A lone phenylalanine, the only aromatic residue in the site, sat near one end of a helix in a heat shock factor binding protein from the grasses, Poaceae. From it ran a stripe of methionines, isoleucines and leucines, bordered by charged side chains. That surface was the target for a helical minibinder of 77 residues. Every structure and effect I describe came from a computed prediction of the interface, and none was measured.

The target sequence was: MDSEPSSQNPTDMTAFVQNLLGQMQTRFESMSQNIVSKIDEMGTKIDELEQSINDLKAEMGTEMPTKKPEEAKPADSA

The starting binder was: SEIEELKRAINREIGAVRRAKRMYIREVSELGEDDEASGSPKAARYMRKLNRQLKEVVKWADEIVQGLYDLLDKLNQ

Predicted structure:
């Protein structure tokens, strides 16, 4: 008799399966919420990275003006 | 069904995270080439910060993708 949570358990196998299924659903929902939260945090890290990229592009734009406009060869600047 | 919709959503997130990872790796790599041509000490400091930040983003992306694959595996059981 493995009815630890209740001494009145006429459908022990049915109640056991239903409880197990409920626990599995709760666990999947918790795992999903945890991953969504991590994705949101990664979005914040990406925003910081994008800002740093833009800052660098501004610094390099003011430090790399050596291409002469006289050259009409955009393919060489790719 | 709700399970199939969840699987599709998980697959979309995996693809989006992997694409974002590849895109930032490429962009930072290209900036590193431009920095080498620049020779600017200030740009070099920004590049070191960028590389540290990129490594963090890659680590987060890989962990998220692994977690999403684990969820898919559970749903396919």
């Amino acid at each position: 008799m493995d009815s630890e949570p209740s001494s009145q358990n006429p459908t022990d196998m049915t109640a056991f399966v239903q409880n197990l299924l409920g626990q599995m659903q709760t666990r999947f929902e918790s795992m999903s919420q945890n991953i969504v939260s991590k994705i949101d945090e990664m979005g914040t890290k990406i925003d910081e990275l994008e800002q740093s990229i833009n800052d660098l592009k501004a610094e390099m734009g003011t430090e790399m003006p050596t291409k002469k406009p006289e050259e009409a060869k955009p393919a060489d600047s790719a | 069904s709700e399970i199939e919709e969840l699987k599709r959503a998980i697959n979309r997130e995996i693809g989006a995270v992997r694409r974002a990872k590849r895109m930032y790796i490429r962009e930072v790599s290209e900036l590193g080439e431009d920095d080498e041509a620049s020779g600017s000490p200030k740009a070099a400091r920004y590049m070191r910060k960028l590389n540290r930040q990129l490594k963090e983003v890659v680590k987060w992306a890989d962990e998220i993708v692994q977690g999403l694959y684990d969820l898919l595996d559970k749903l396919n059981q």

Each trial made substitutions in the best binder so far, which I call the parent. The first, p.Ile64Gln, replaced an isoleucine nestled against the target's Lys38, Ile39 and Met42. After this substitution, the binder showed a loss in predicted affinity. It could not be placed reliably on the target, and I suspect a polar amide suited that greasy patch poorly.

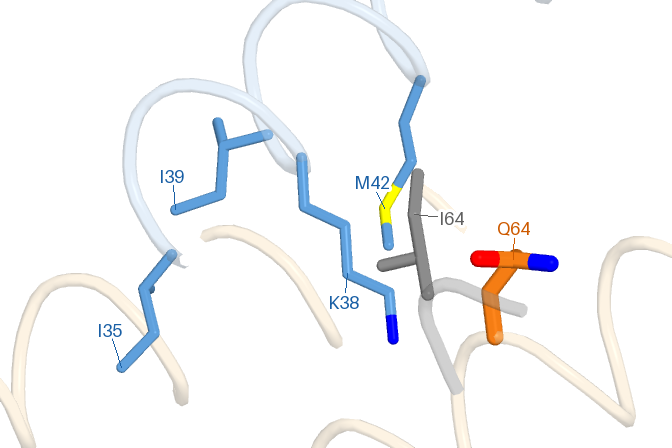
Here is p.Ile64Gln, with the old side chain in gray, the new one in orange, and target Ile35, Lys38, Ile39 and Met42 in blue. The close-ups each come from a single predicted structure, whose polar contacts are dashed; the text counts only contacts that most of the models share.

Next came p.Trp60Thr, at a tryptophan lying across target Lys38, Glu41 and Met42. The modelled hold became far tighter, and this variant became the parent. Threonine kept the Met42 contact and added a hydrogen bond to target Lys45. A small side chain offering both a methyl and a hydroxyl probably fitted this edge of the stripe better than a bulky ring.

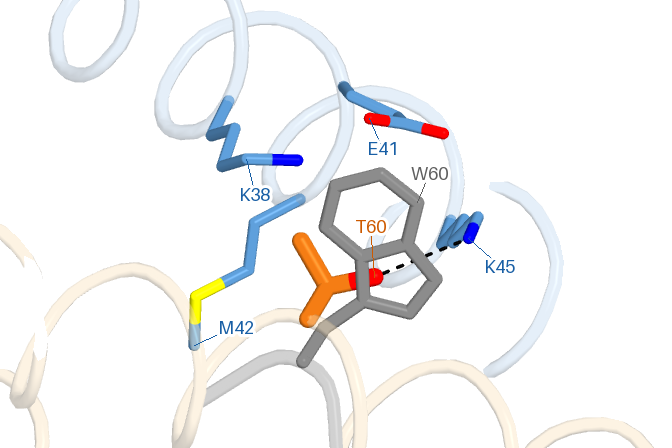
This is p.Trp60Thr beside target Lys38, Glu41, Met42 and Lys45.

With p.Gln53Asn, the binder shortened a glutamine that touched target Leu49 and hydrogen-bonded to Ser52. My read of the prediction: probably a large loss in affinity. Asparagine kept both contacts, although binder Lys42 lost its salt bridge to target Glu59. The local contacts did not explain so large a drop.

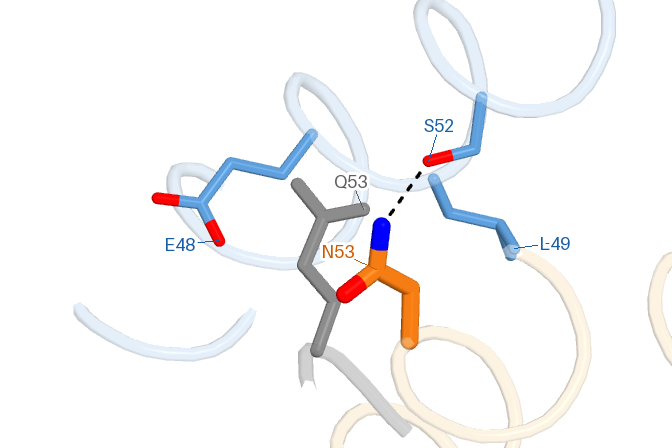
Target Glu48, Leu49 and Ser52 appear with p.Gln53Asn.

The trial p.Leu50Thr/p.Glu63Met/p.Leu71Asp reached along the binder's second helix. Leu50 had rested on target Ser52, Ile53 and Leu56, Glu63 had paired with target Lys38, and Leu71 had covered target Phe28, Met31 and Ile35. Afterward, predicted affinity fell far below the parent's, and no dependable complex emerged. Making two interface leucines polar was a plausible cause, though no substitution was isolated.

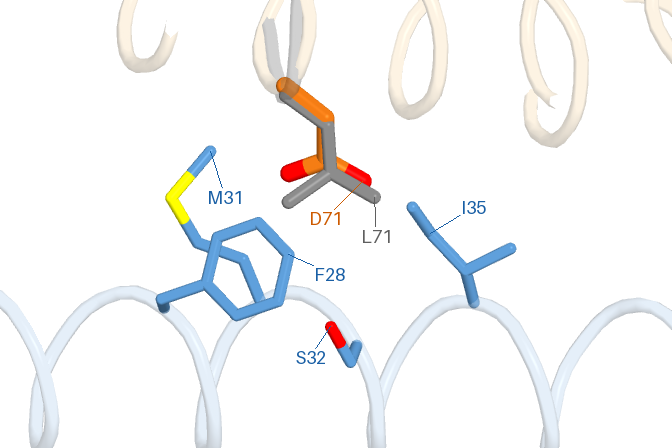
Here p.Leu71Asp is shown with target Phe28, Met31, Ser32 and Ile35.

In the first helix, p.Val17Ser changed a valine that leaned on target Met42. The computed grip was neither tighter nor looser, so the parent stayed. Serine only grazed the methionine, suggesting that this contact contributed little.

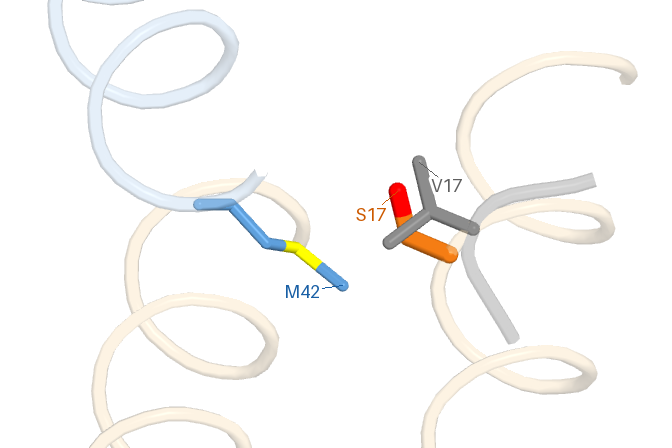
This is p.Val17Ser next to target Met42.

Then came p.Leu50Tyr/p.Thr60Trp/p.Leu75Ile. Binder Leu50 had met target Ser52, Ile53 and Leu56, Thr60 had engaged target Met42 and Lys45, and Leu75 had touched target Phe28. I read the result as a large predicted loss in affinity. The binding arrangement was unresolved. Restoring tryptophan undid an earlier gain, and tyrosine may have crowded the stripe, but the effects could not be separated.

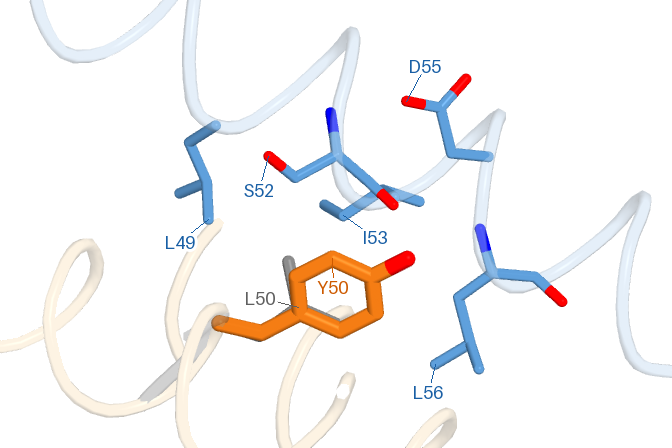
Target Leu49, Ser52, Ile53, Asp55 and Leu56 accompany p.Leu50Tyr.

The substitution p.Asp34Glu lengthened an acid resting on target Met60. After it, the binder showed parity in predicted affinity with the parent, which was retained. Glutamate touched the same methionine, so the extra reach apparently added nothing.

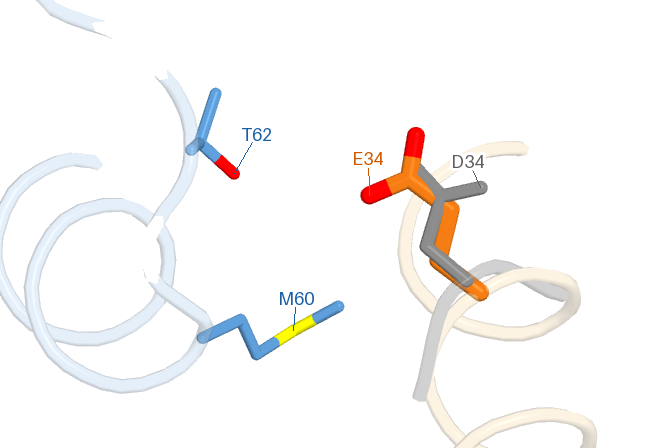
Here is p.Asp34Glu near target Met60 and Thr62.

In the binder's loop, p.Ser40Asp replaced a serine with no lasting target contact. The modelled hold was essentially unchanged, and serine stayed. Aspartate found no steady partner either, presumably because it lay too far away.

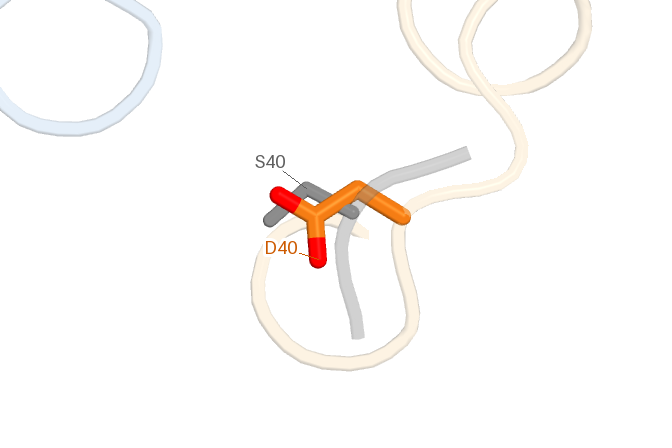
This is p.Ser40Asp, with no target residue near enough to draw.

The trial p.Met47Val/p.Gln53Ile/p.Leu75Met altered a methionine on target Leu56, the glutamine on target Leu49 and Ser52, and a leucine on target Phe28. The prediction pointed to a large loss in affinity, with no trustworthy placement of the binder. Isoleucine could not supply glutamine's hydrogen bond, and two new beta-branched residues may have strained the helix, though any of the three could have contributed.

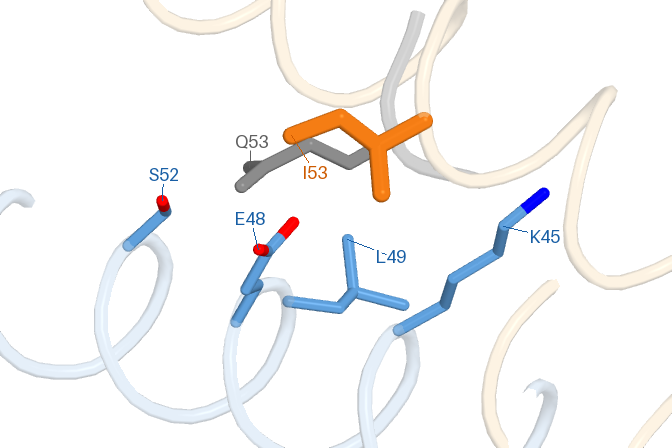
Target Lys45, Glu48, Leu49 and Ser52 appear with p.Gln53Ile.

With p.Tyr46Lys, the binder exchanged a ring that lay against target Asp55, Leu56 and Glu59. It then showed a gain in predicted affinity and became the parent. Lysine formed salt bridges with both acids, which probably suited this negative patch better than aromatic packing had. Elsewhere, binder Leu50 gained contact with target Leu49, while binder Lys42 gave up its bridge to Glu59.

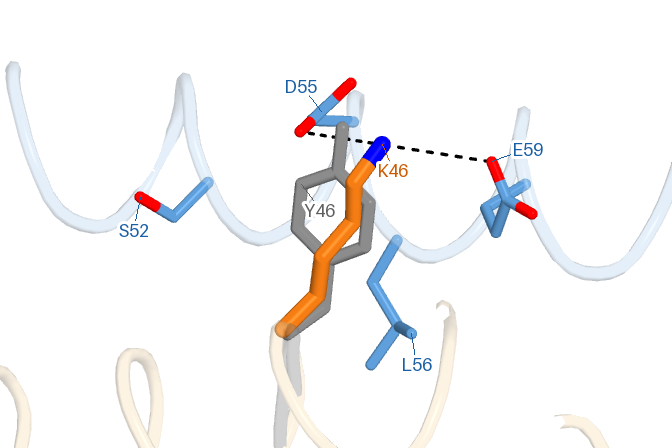
Here is p.Tyr46Lys with target Ser52, Asp55, Leu56 and Glu59.

Next, p.Gly67Phe put a ring where glycine had scarcely reached target Ile35. The expected hold was looser. Phenylalanine settled on target Met31 and Ile35, but binder Leu71 lost those same partners. Despite added contacts from binder Leu54 and Ile64, the ring seemed to have displaced a better-fitting neighbor.

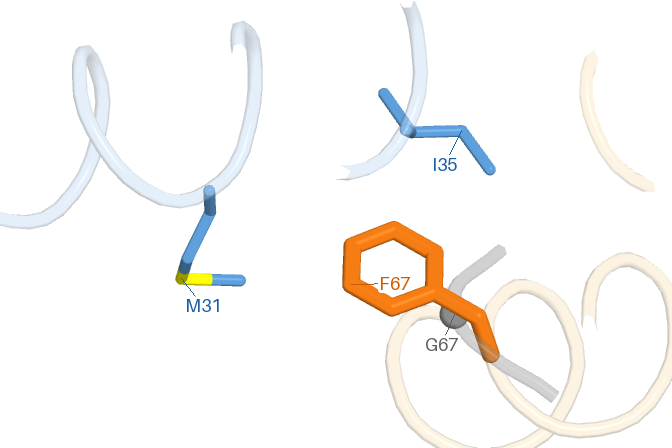
This is p.Gly67Phe beside target Met31 and Ile35.

The substitution p.Asp34Arg reversed the charge of the residue on target Met60. My read of this prediction: probably no real difference, and the parent stood. Arginine kept that contact, and binder Leu54 picked up target Leu49. Charge seemed to matter little here.

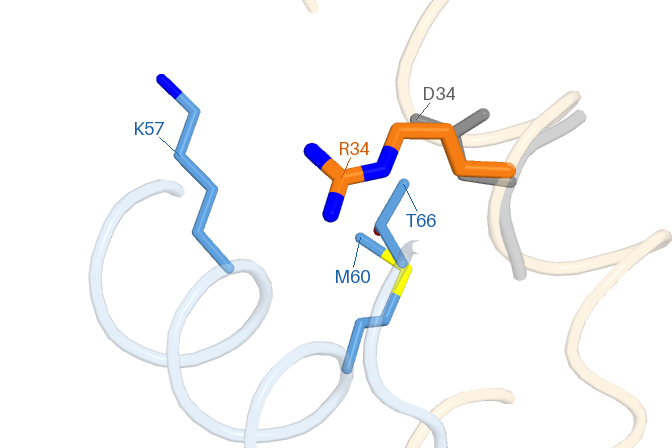
Target Lys57, Met60 and Thr66 accompany p.Asp34Arg.

In p.Leu31Tyr/p.Asp35Phe/p.Leu68Asn, the outgoing Leu31 had contacted target Ile53, Leu56 and Lys57, Asp35 had brushed target Met60, and Leu68 had sat on target Ile35. After these substitutions, the binder showed a large loss in computed affinity and had no well-defined position on the target. A polar asparagine facing the stripe was one possible cause, and crowding by two new rings was another.

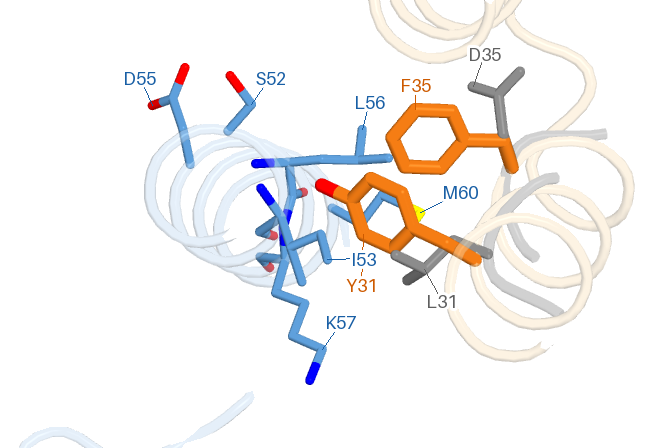
Here is p.Leu31Tyr/p.Asp35Phe near target Ile53, Leu56, Lys57 and Met60.

The trial p.Asp34Arg/p.Asp35Val/p.Lys74Phe changed both aspartates near target Met60, along with a lysine that touched target Met31 and lay close to the similarly charged Arg27. The predicted hold was tighter, and all three were carried forward. Binder Phe74 spread over target Met24, Arg27, Phe28 and Met31, Val35 met target Leu56 and Met60, and Arg34 only skimmed target Met60 and Thr62. Binder Lys42 also regained its bridge to target Glu59. Since arginine alone had made no difference, I inferred that added nonpolar packing and relief of charge repulsion helped, without being able to divide the credit between valine and phenylalanine.

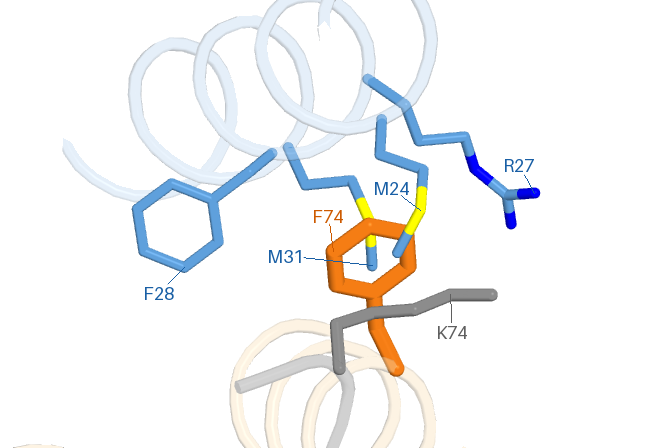
This is p.Lys74Phe with target Met24, Arg27, Phe28 and Met31.

Then p.Leu31Tyr appeared alone, at the leucine against target Ile53, Leu56 and Lys57. I saw probably no real difference in modelled affinity, and leucine stayed. Tyrosine kept those partners, although binder Glu27 lost target Ile53 and Lys57, and binder Tyr24 no longer packed against target Glu50. The ring was evidently tolerable, at least in this parent.

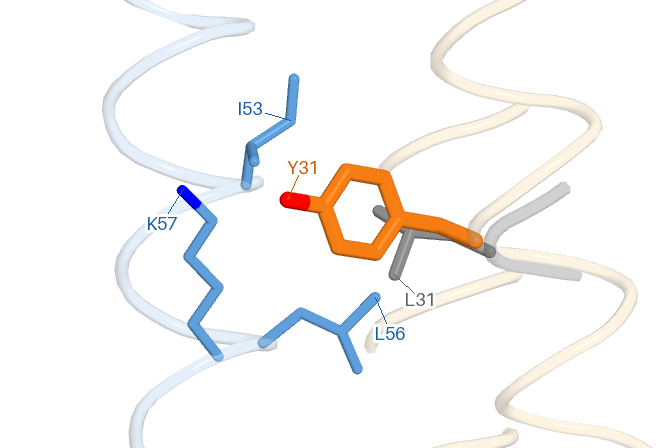
Target Ile53, Leu56 and Lys57 appear with p.Leu31Tyr.

Before p.Arg34Ser/p.Glu56Trp/p.Asp70Val, binder Arg34 had skimmed target Met60 and Thr62, Glu56 had formed a salt bridge with target Lys45, and Asp70 had grazed target Met31. Afterward, the binder showed a loss in predicted affinity. Serine and valine made only glancing contacts, while tryptophan lay over target Glu41, Met42 and Lys45. That lysine lost both the bridge and its hydrogen bond from binder Thr60, and binder Lys46 lost packing against target Glu59. The missing polar bonds may explain the decline, though the substitutions were not tested separately.

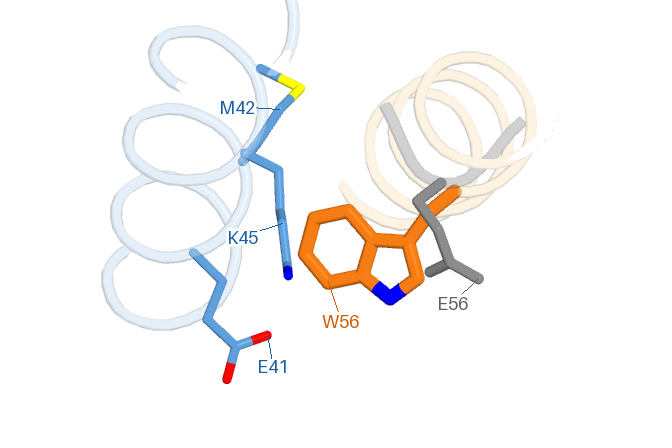
Here is p.Glu56Trp beside target Glu41, Met42 and Lys45.

The substitution p.Ala43Phe enlarged an alanine that hardly reached target Leu56 and Met60. The computed hold was neither tighter nor looser, leaving the parent in place. The ring contacted target Leu56, Glu59, Met60 and Met64. Meanwhile, target Leu56 traded binder Val35 for Leu50, and binder Lys42 moved its bridge from target Glu59 to target Glu63. Gains and losses plausibly cancelled.

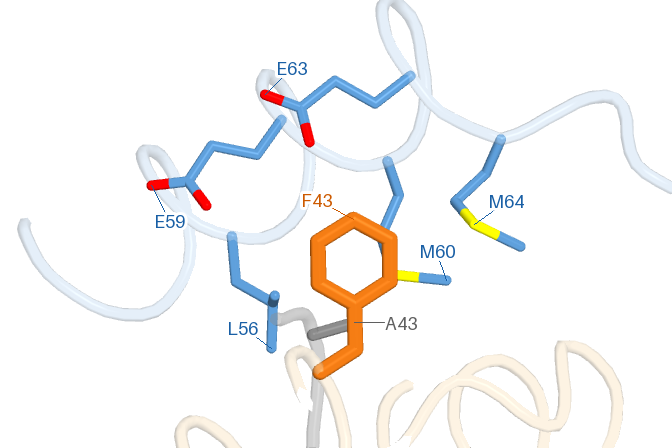
This is p.Ala43Phe among target Leu56, Glu59, Met60, Glu63 and Met64.

With p.Glu63Ile, the binder replaced the glutamate paired with target Lys38. My read of the prediction: probably no real difference, and the substitution was not kept. Isoleucine rested against the lysine instead, suggesting that packing could stand in for this salt bridge.

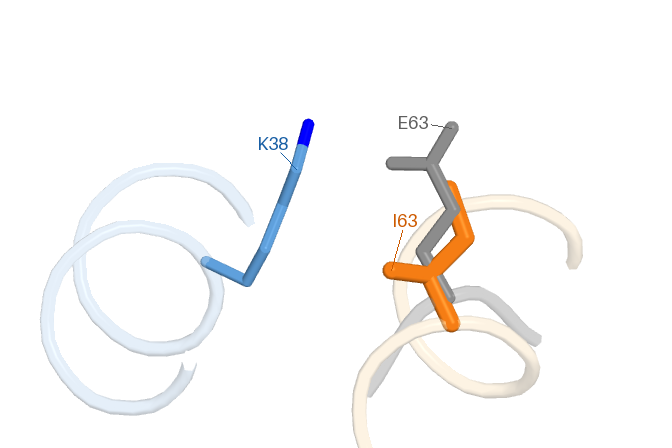
Target Lys38 appears with p.Glu63Ile.

The best design overall carried p.Asp34Arg/p.Asp35Val/p.Tyr46Lys/p.Trp60Thr/p.Lys74Phe. It was predicted to bind far better than the start, through a confidently modelled interface.

Its sequence was: SEIEELKRAINREIGAVRRAKRMYIREVSELGERVEASGSPKAARKMRKLNRQLKEVVKTADEIVQGLYDLLDFLNQ

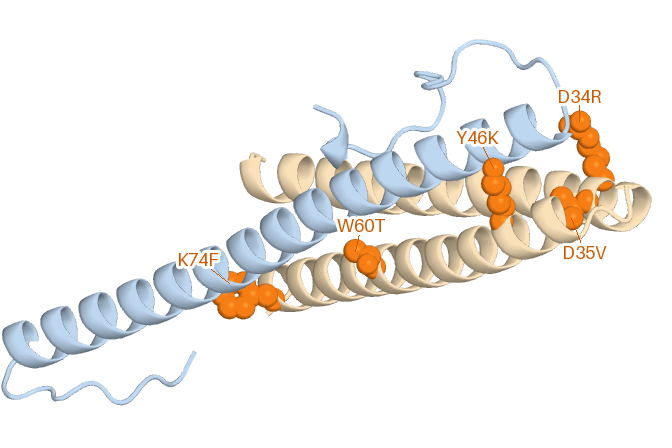
The whole final complex shows the target in pale blue, the binder in pale orange, and side chains that differ from the start as orange spheres.

So what did this target want? The predictions favored a continuous nonpolar face along its stripe. Binder Leu68, Leu71, Phe74 and Leu75 covered the end around target Phe28 and Ile35. Binder Tyr24, Val57, Ala61 and Ile64 lined the middle, and Leu31, Val35, Met47 and Leu50 covered the end around target Ile53 and Leu56. Many of these were never varied alone, so their individual importance remained uncertain.

Along the borders, the predictions favored matched polar side chains on the binder: lysine at 46 for target Asp55 and Glu59, a full-length glutamine at 53 for target Ser52, and a compact threonine at 60, probably with glutamate at 56, for target Lys45. Binder positions 17, 31, 34, 40, 43 and 63 tolerated the single substitutions tried. The things to avoid were polar residues in the core of the interface, most clearly at binder position 64, and large rings at 60 or 67, where extra bulk came with weaker predicted binding.